A minibinder against an ATP-binding cassette domain

The target is an ATP-binding cassette domain-containing protein from Actinomycetes, possibly a single domain of it, and the binder is a 68-residue minibinder. Every structure here, like every gain, loss or tie in binding, is computed rather than measured.

Target sequence: RTASAVSRTSVRVAGRLEQPMGAALVPGGRVLVTGPNGAGKSTLLRVLAGDLAPTSGSVTVGKDVRVRLVAQETPAWDEERTAAAVFEEHVRRVGADEAGVDDLGRPLPAPTLPSLGLLTAEAADTPVGRLSQGQQARLHLAMVLIERPHVLLLDEPTNHLSPALVDEMTEALQVTEQAVVVVTHDRQMLADLADWPRVELRTDAAAV

Starting design: MPRTVNNFPPEQQELAEEVFEEINEIVGEGPPLLLIFFFPPNFDEDDLEAFKKFLKEFLEEFKKQFKQ

The two are predicted to dock like this:
């Protein structure tokens, strides 16, 4: 509730020492999770999301904090439905009281999928089964964002994105109000986010 | 109340909880702290002392960075 501009409230990660790793996230915090393939990066995100218990270590989530994971694997949607239909049903499921308000306290209109800027209107009218993997990943992100997470966990969010979309994603992550934890191997994103605190996993060190 | 999921020996668990409490005091009233995790994959008796050292250094670094 004390969230402010990201530049003023960014979390600093201590734990880049040679030994066990840890991080603390406050509103607007940023963490890159790095390490070789097989080091447990996706497993760490699932543990942080509460989808798995840690084999060793501890996760503490603040009272009423919403943690949401955009996994590398997309959910199983009804492939015959359009992306817009899946999204609109999800918006209704989340409920109108989470729609947000404008500067005057008036309820904002429910977002449409194209209004989030993650998919074009043409893609939104496409059955999910005909979307590319990148388009399905962006649909998943859109569905997670309307749940208004305090902590957003992103597992390889740039897979299947063009370089231009990687740039757009990277810029969005730098200014978003959510605390963000990102697993990525995309070299452009890693370079652009080089000033983000890092949690580095080693093989076997992060294994369950 | 914060929610904790852990798999530490009791002594290490208590240390992690103490760190959470100190961090919460640093960030002020209420629980603005969103999430803390510690992922210490290599524990034996020597690693317990390394974990204590890590926690102290973590707290000191957090204090410096958060208050800037």
């Amino acid at each position: 509730r004390t969230a402010s501009a990201v530049s003023r409230t960014s979390v600093r990660v201590a734990g880049r020492l040679e030994q066990p790793m840890g991080a603390a996230l406050v509103p607007g915090g940023r963490v890159l999770v790095t390490g070789p393939n097989g080091a447990g990066k996706s497993t760490l995100l699932r543990v942080l999301a509460g989808d798995l218990a840690p084999t060793s270590g501890s996760v503490t989530v603040g009272k009423d904090v919403r943690v949401r994971l955009v996994a590398q694997e997309t959910p199983a949607w009804d492939e015959e439905r359009t992306a817009a239909a899946v999204f609109e049903e999800h918006v209704r499921r989340v409920g109108a009281d989470e729609a947000g308000v404008d500067d005057l306290g008036r309820p904002l209109p429910a977002p449409t999928l194209p209004s989030l800027g993650l998919l074009t209107a043409e893609a939104a009218d496409t059955p999910v089964g005909r979307l590319s993997q990148g388009q399905q990943a962006r649909l998943h992100l859109a569905m997670v964002l309307i749940e208004r997470p305090h902590v957003l966990l992103l597992d390889e969010p740039t897979n299947h994105l063009s370089p231009a979309l990687v740039d757009e994603m990277t810029e969005a992550l730098q200014v978003t109000e959510q605390a963000v934890v990102v697993v990525t191997h995309d070299r452009q994103m890693l370079a652009d986010l080089a000033d983000w605190p890092r949690v580095e996993l080693r093989t076997d060190a992060a294994a369950v | 109340m914060p929610r904790t999921v852990n798999n530490f020996p009791p002594e290490q668990q208590e240390l992690a909880e103490e760190v959470f409490e100190e961090i919460n005091e640093i960030v002020g009233e209420g629980p603005p702290l969103l999430l803390i995790f510690f992922f210490p994959p290599n524990f034996d008796e020597d690693d317990l002392e390394a974990f204590k050292k890590f926690l102290k250094e973590f707290l000191e670094e957090f204090k410096k960075q958060f208050k800037q």

The starting design attaches through two strands. The first pairs its backbone with target V59 and V61, and the following loop bonds to target T55 and G57. The second, including binder L34 to F38, lies between two target segments, bonding to A23 and L25 on one side and S58, T60 and G62 on the other. From the binder's second helix, F58 and F62 cover target A23, A24 and V26.

Variant 1. The E57H variant is predicted to bind the target worse than the starting design. Binder E57, in the second helix, has no stable contact with the target, and with histidine there the binder cannot be placed reliably. Contacts therefore do not explain the loss, and the starting design stays.

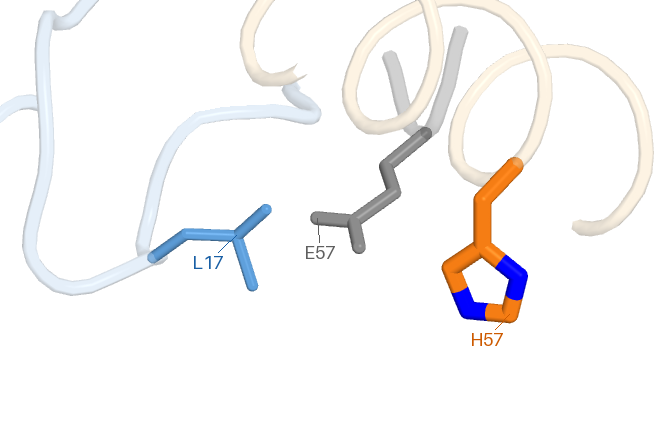
E57H is shown near target L17, with the variant laid onto the earlier pose, the old side chain gray, the new one orange and the target's residues blue. In every panel, a dashed line is a polar contact in that particular model; the text counts only contacts that most of the models share.

Variant 2. For P31K, the prediction is enhanced binding. In the loop before the binder's second strand, proline only grazes target K63, whereas lysine rests against target P27. The pose shifts, bringing binder P32 against target P27, V65 and H150 and taking binder F58 off target A24. The gain may owe more to this reseating than to the new charge. The swap is kept.

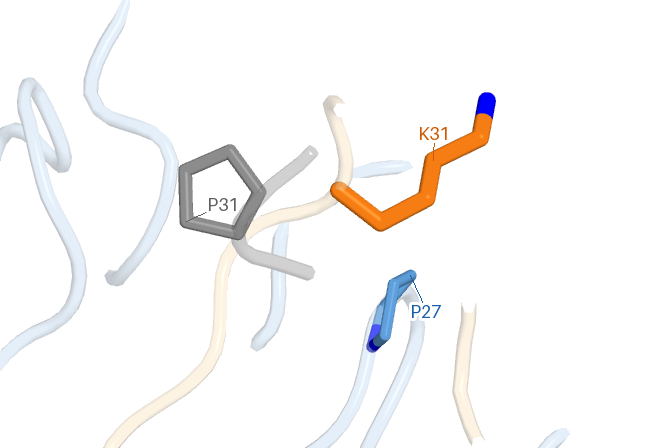
P31K is shown with target P27, the old binder laid onto the new pose.

Variant 3. Relative to the best design so far, P32Y is expected to be detrimental to binding. Tyrosine leaves the proline's patch of target P27, V65 and H150 for target T60 and G62. Binder F20 moves from target T60 to S58, and binder K31 loses target P27. The compact proline seems to suit this loop better than a large aromatic ring, and it stays.

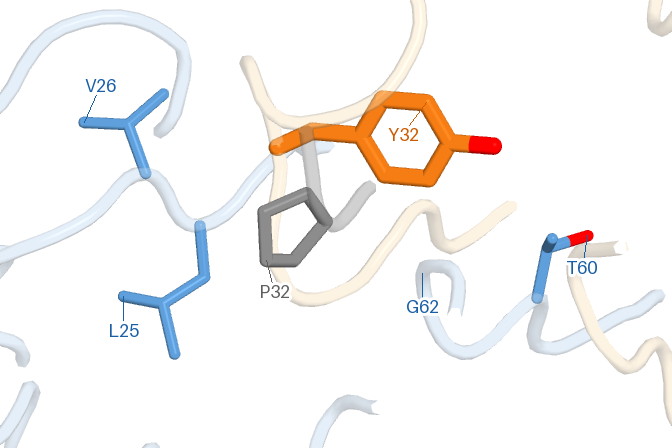
P32Y is shown with target L25, V26, T60 and G62, the old binder laid onto the new pose.

Variant 4. F39V is a predicted gain for binding. Just past the binder's second strand, phenylalanine touches target P20 and G57. Valine keeps P20 and meets target S56, with which it also forms a backbone hydrogen bond, while binder L34 reaches target V67. A smaller, β-branched residue plausibly lets the strand pairing run further. The swap is carried forward.

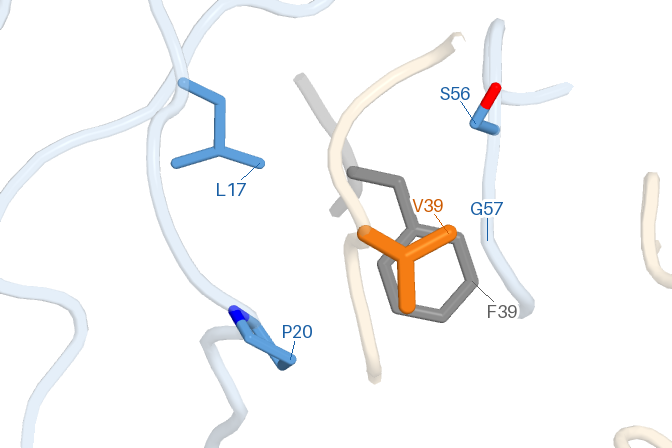
F39V is shown with target L17, P20, S56 and G57.

Variant 5. Modelled binding improves after F20W. From the binder's first helix, phenylalanine lies over target T60 and G62, and tryptophan extends that cover to target V61. Glycine leaves the backbone exposed, so a broad, flat ring probably fits this surface well. Binder L34 loses its contact with target V67, but the variant becomes the best design so far.

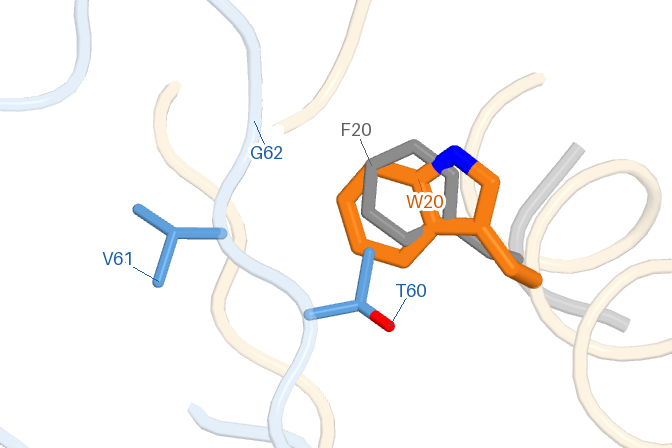
F20W is shown with target T60, V61 and G62.

Variant 6. The L33H variant is predicted to bind far worse. Binder L33, in the second strand, makes a backbone bond to target G62. Histidine keeps it, adds one to target L25, and presses against target V26, P27, V65, H150 and V151. The added contacts may carry a cost, since they put a polar ring in largely nonpolar surroundings. Leucine stays.

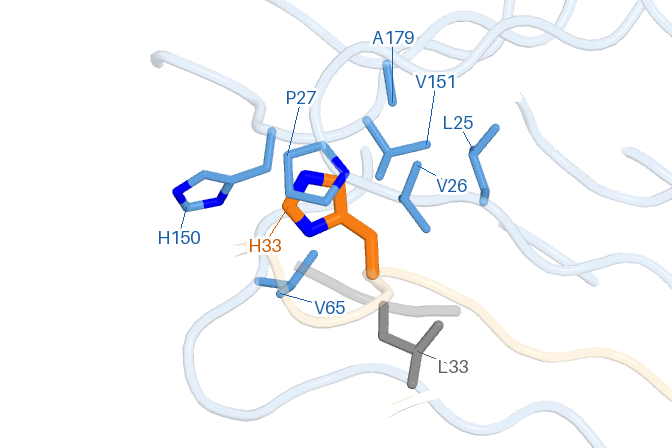
L33H is shown with target L25, V26, P27, V65, H150 and V151.

Variant 7. For L34M, the computed result is stronger binding. Leucine, in the binder's second strand, touches target V59 and V61. Methionine retains V61 and the backbone bond to target L25, and its side chain reaches target L25, L48 and V151. Its longer, flexible chain appears to fill this hydrophobic pocket better. Binder I36 also gains target L25, while binder V27 and P32 lose target P27 and V65, respectively. The swap is kept.

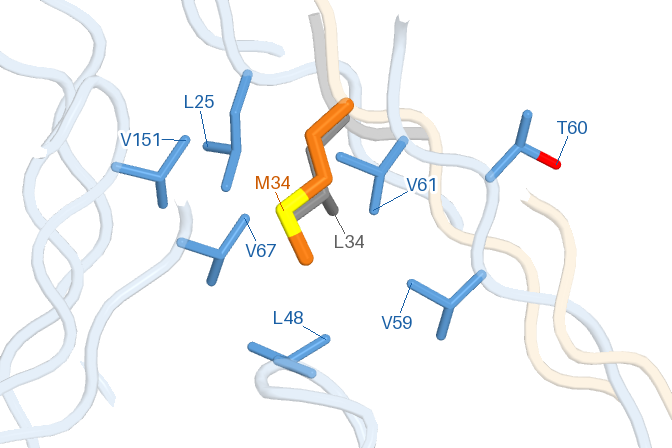
L34M is shown with target L25, L48, V59, V61 and V151.

Variant 8. Against the best design so far, V39S is expected to be neutral. Serine keeps the binder loop's backbone bond to target S56 and adds hydrogen bonding there, but gives up valine's packing against target P20 and S56. Binder N7, F8 and Q13 also gain contacts with target P54, S56 and S58, respectively. These additions may simply offset the lost packing, and valine stays.

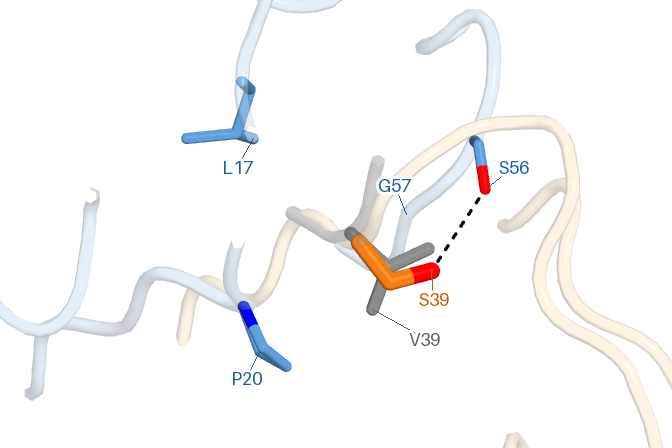
V39S is shown with target L17, P20, S56 and G57.

Variant 9. V5I is binding-neutral in the prediction. In the binder's first strand, both residues touch target A53 and pair with the backbone of target V59. Isoleucine also reaches target G50, which apparently adds little. The swap is not kept.

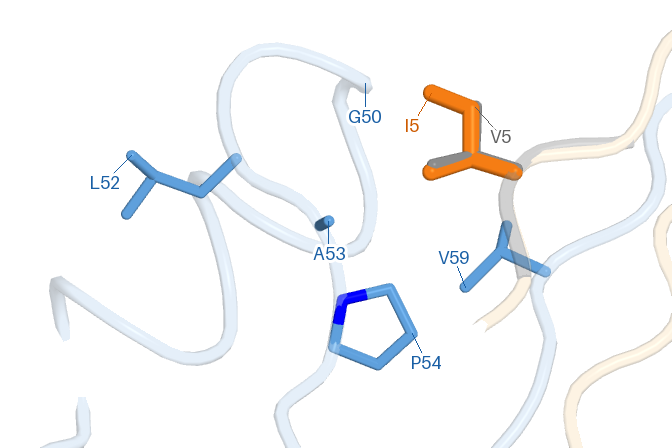
V5I is shown with target G50, A53, P54 and V59.

Variant 10. Predicted binding improves after N6S and Q65K together. In the binder's first strand, serine keeps asparagine's contact with target S58 and adds a hydrogen bond to the backbone of target G57. In the second helix, glutamine rests on target V6, whereas lysine only brushes target S4 and V6. Binder F8 also gains target S56. The new hydrogen bond could contribute, but neither swap is tested alone. Both are carried forward.

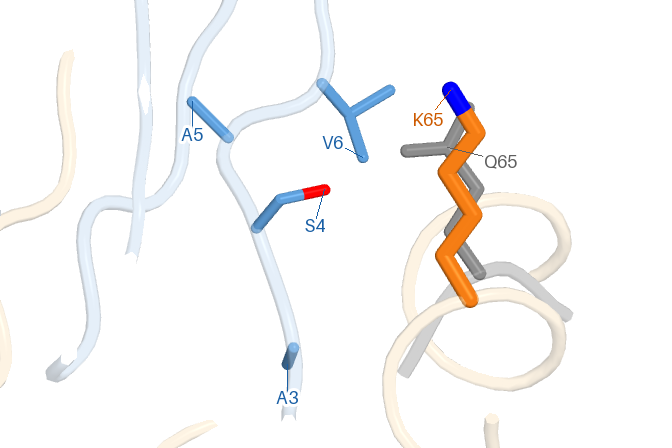
Q65K is shown with target A3, S4, A5 and V6.

Variant 11. The M34I variant binds worse in the model. Isoleucine holds the backbone bond and still touches target L25, V61 and V151, but loses methionine's contacts with target L48 and V67. The shorter, branched chain probably cannot reach across the pocket. Binder V27, K31 and P32 gain contacts around target P27 and V65, while binder S6, F8 and I36 lose theirs with target G57, S56 and L25, respectively. Methionine stays.

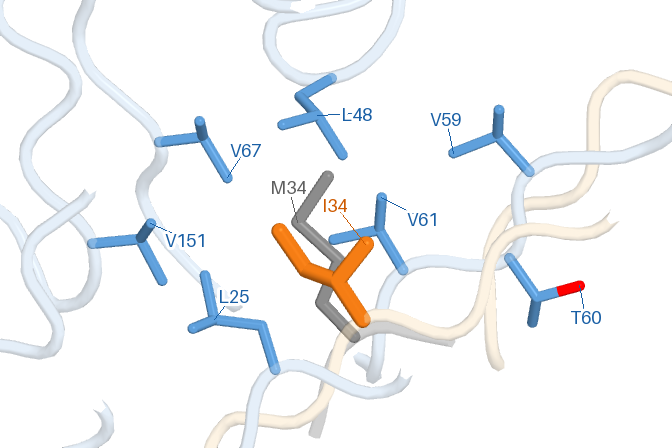
M34I is shown with target L25, L48, V61, V67 and V151.

Variant 12. For P41E with E57D, the prediction is little change in binding. In the binder loop after the second strand, proline skims target G15, L17 and S56, whereas glutamate settles against target T55. At binder position 57, aspartate gives up a faint contact with target R8, and binder F8 loses target S56. The effects may be small or may cancel, and neither swap is kept.

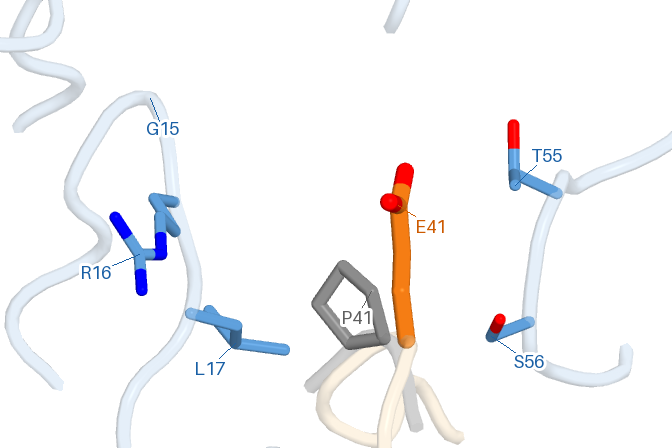
P41E is shown with target G15, L17, T55 and S56.

Variant 13. Compared with the best design so far, I36A is expected to be neutral for binding. Alanine keeps the second strand's backbone bond to target A23 but sheds isoleucine's packing against target A23, L25, L48 and V59. Binder P32 and M34 also lose contacts, while binder L33 gains target L25 and V26 and binder Q13 bonds to target S58. The contacts do not readily explain why so much lost packing is tolerated. Isoleucine stays.

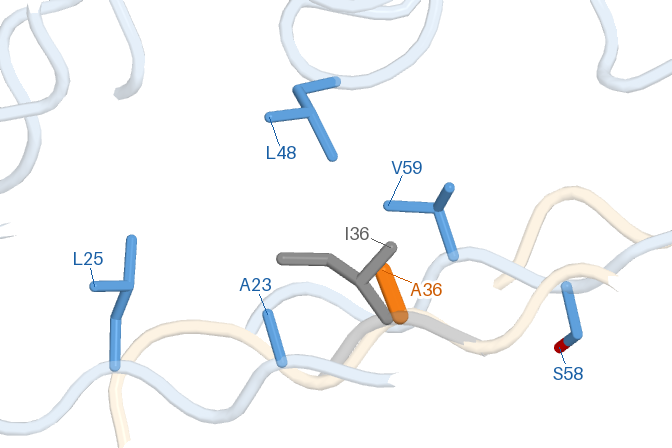
I36A is shown with target A23, L25, L48 and V59.

Variant 14. Computed binding remains comparable after M1G. The binder's first residue makes only glancing contact with target K63 in either form, so there is probably little to lose. The best design so far is unchanged.

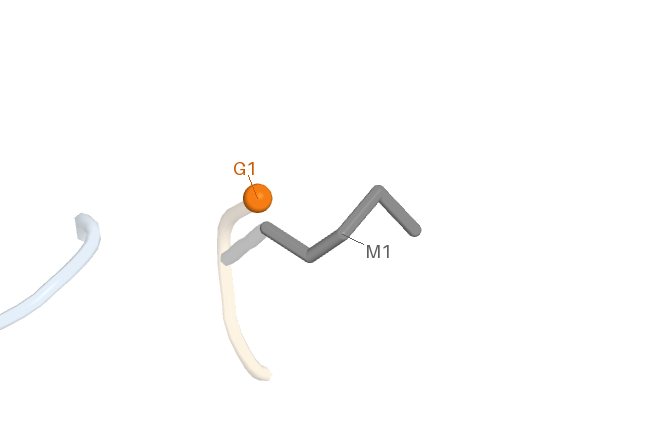
M1G is shown with no target residue close enough to be drawn.

Variant 15. The V5T variant is predicted to bind worse. Threonine keeps valine's contacts with target A53 and P54 and its backbone bond to target V59. The two have nearly the same shape, so placing a hydroxyl on this nonpolar patch may be the cost. Elsewhere, binder F8 loses target S56, binder P32 leaves target P27 and H150, and binder L33 gains target L25, V26 and P27. Valine stays.

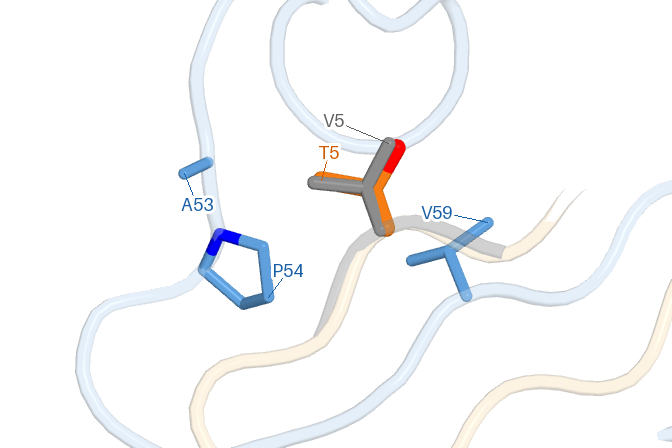
V5T is shown with target A53, P54 and V59.

Variant 16. F54M is a large predicted loss for binding. From the binder's second helix, both residues lie against target P20 and M21, and the only contact lost is between binder F8 and target S56. That hardly explains the size of the drop. The rigid ring may stack better on the proline or brace the binder's own core. Phenylalanine stays.

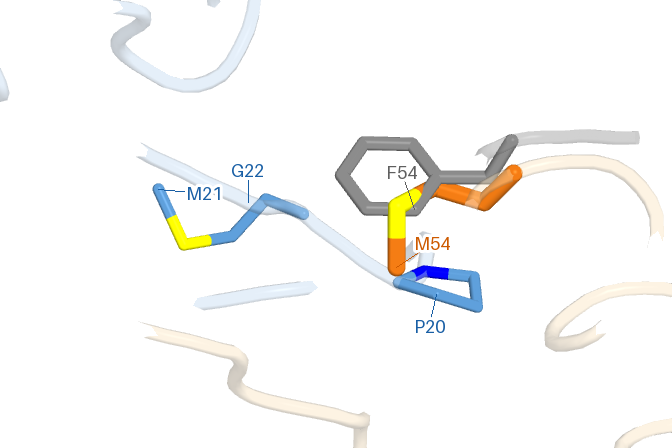
F54M is shown with target P20, M21 and G22.

The best design overall is variant 10, which carries N6S, F20W, P31K, L34M, F39V and Q65K. It is predicted to bind far better than the start, and its interface is modelled with confidence.

Final design: MPRTVSNFPPEQQELAEEVWEEINEIVGEGKPLMLIFFVPPNFDEDDLEAFKKFLKEFLEEFKKKFKQ

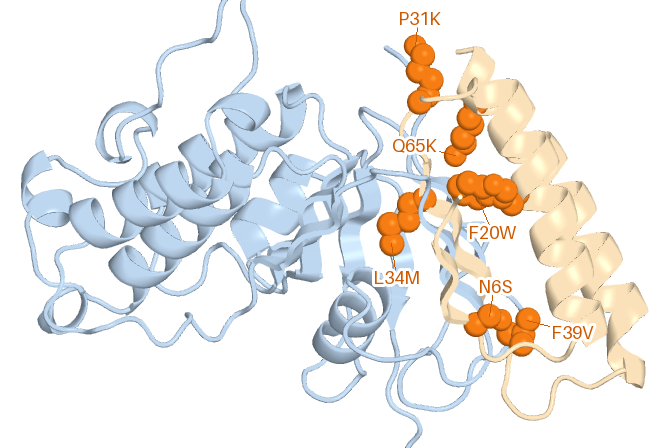
The whole final complex is shown with the target pale blue, the binder pale orange and the side chains that differ from the start as orange spheres.

Against this target, the predictions favor backbone pairing supported by well-fitted nonpolar side chains. Binder residues 3 to 7 run along target G57 to V61, and binder residues 33 to 39 lie between target M21 to L25 and S56 to G62. Within these binder segments, position 34 does best with the reach of methionine, and position 5 with valine or isoleucine. Position 39 prefers a small residue, valine or serine, that pairs with target S56. Around the strands, the predictions favor tryptophan at binder position 20, phenylalanine at 54, lysine at 31 and proline at 32, with binder S6 and K65 supported only as a pair.

The binder changes they disfavor are threonine at 5, tyrosine at 32, isoleucine at 34, histidine at 57 (where the pose is uncertain) and, most strongly, histidine at 33 and methionine at 54. Contacts alone are a poor guide to predicted binding: binder position 36 can shed its packing at little cost, while histidine at 33 adds packing and fares far worse.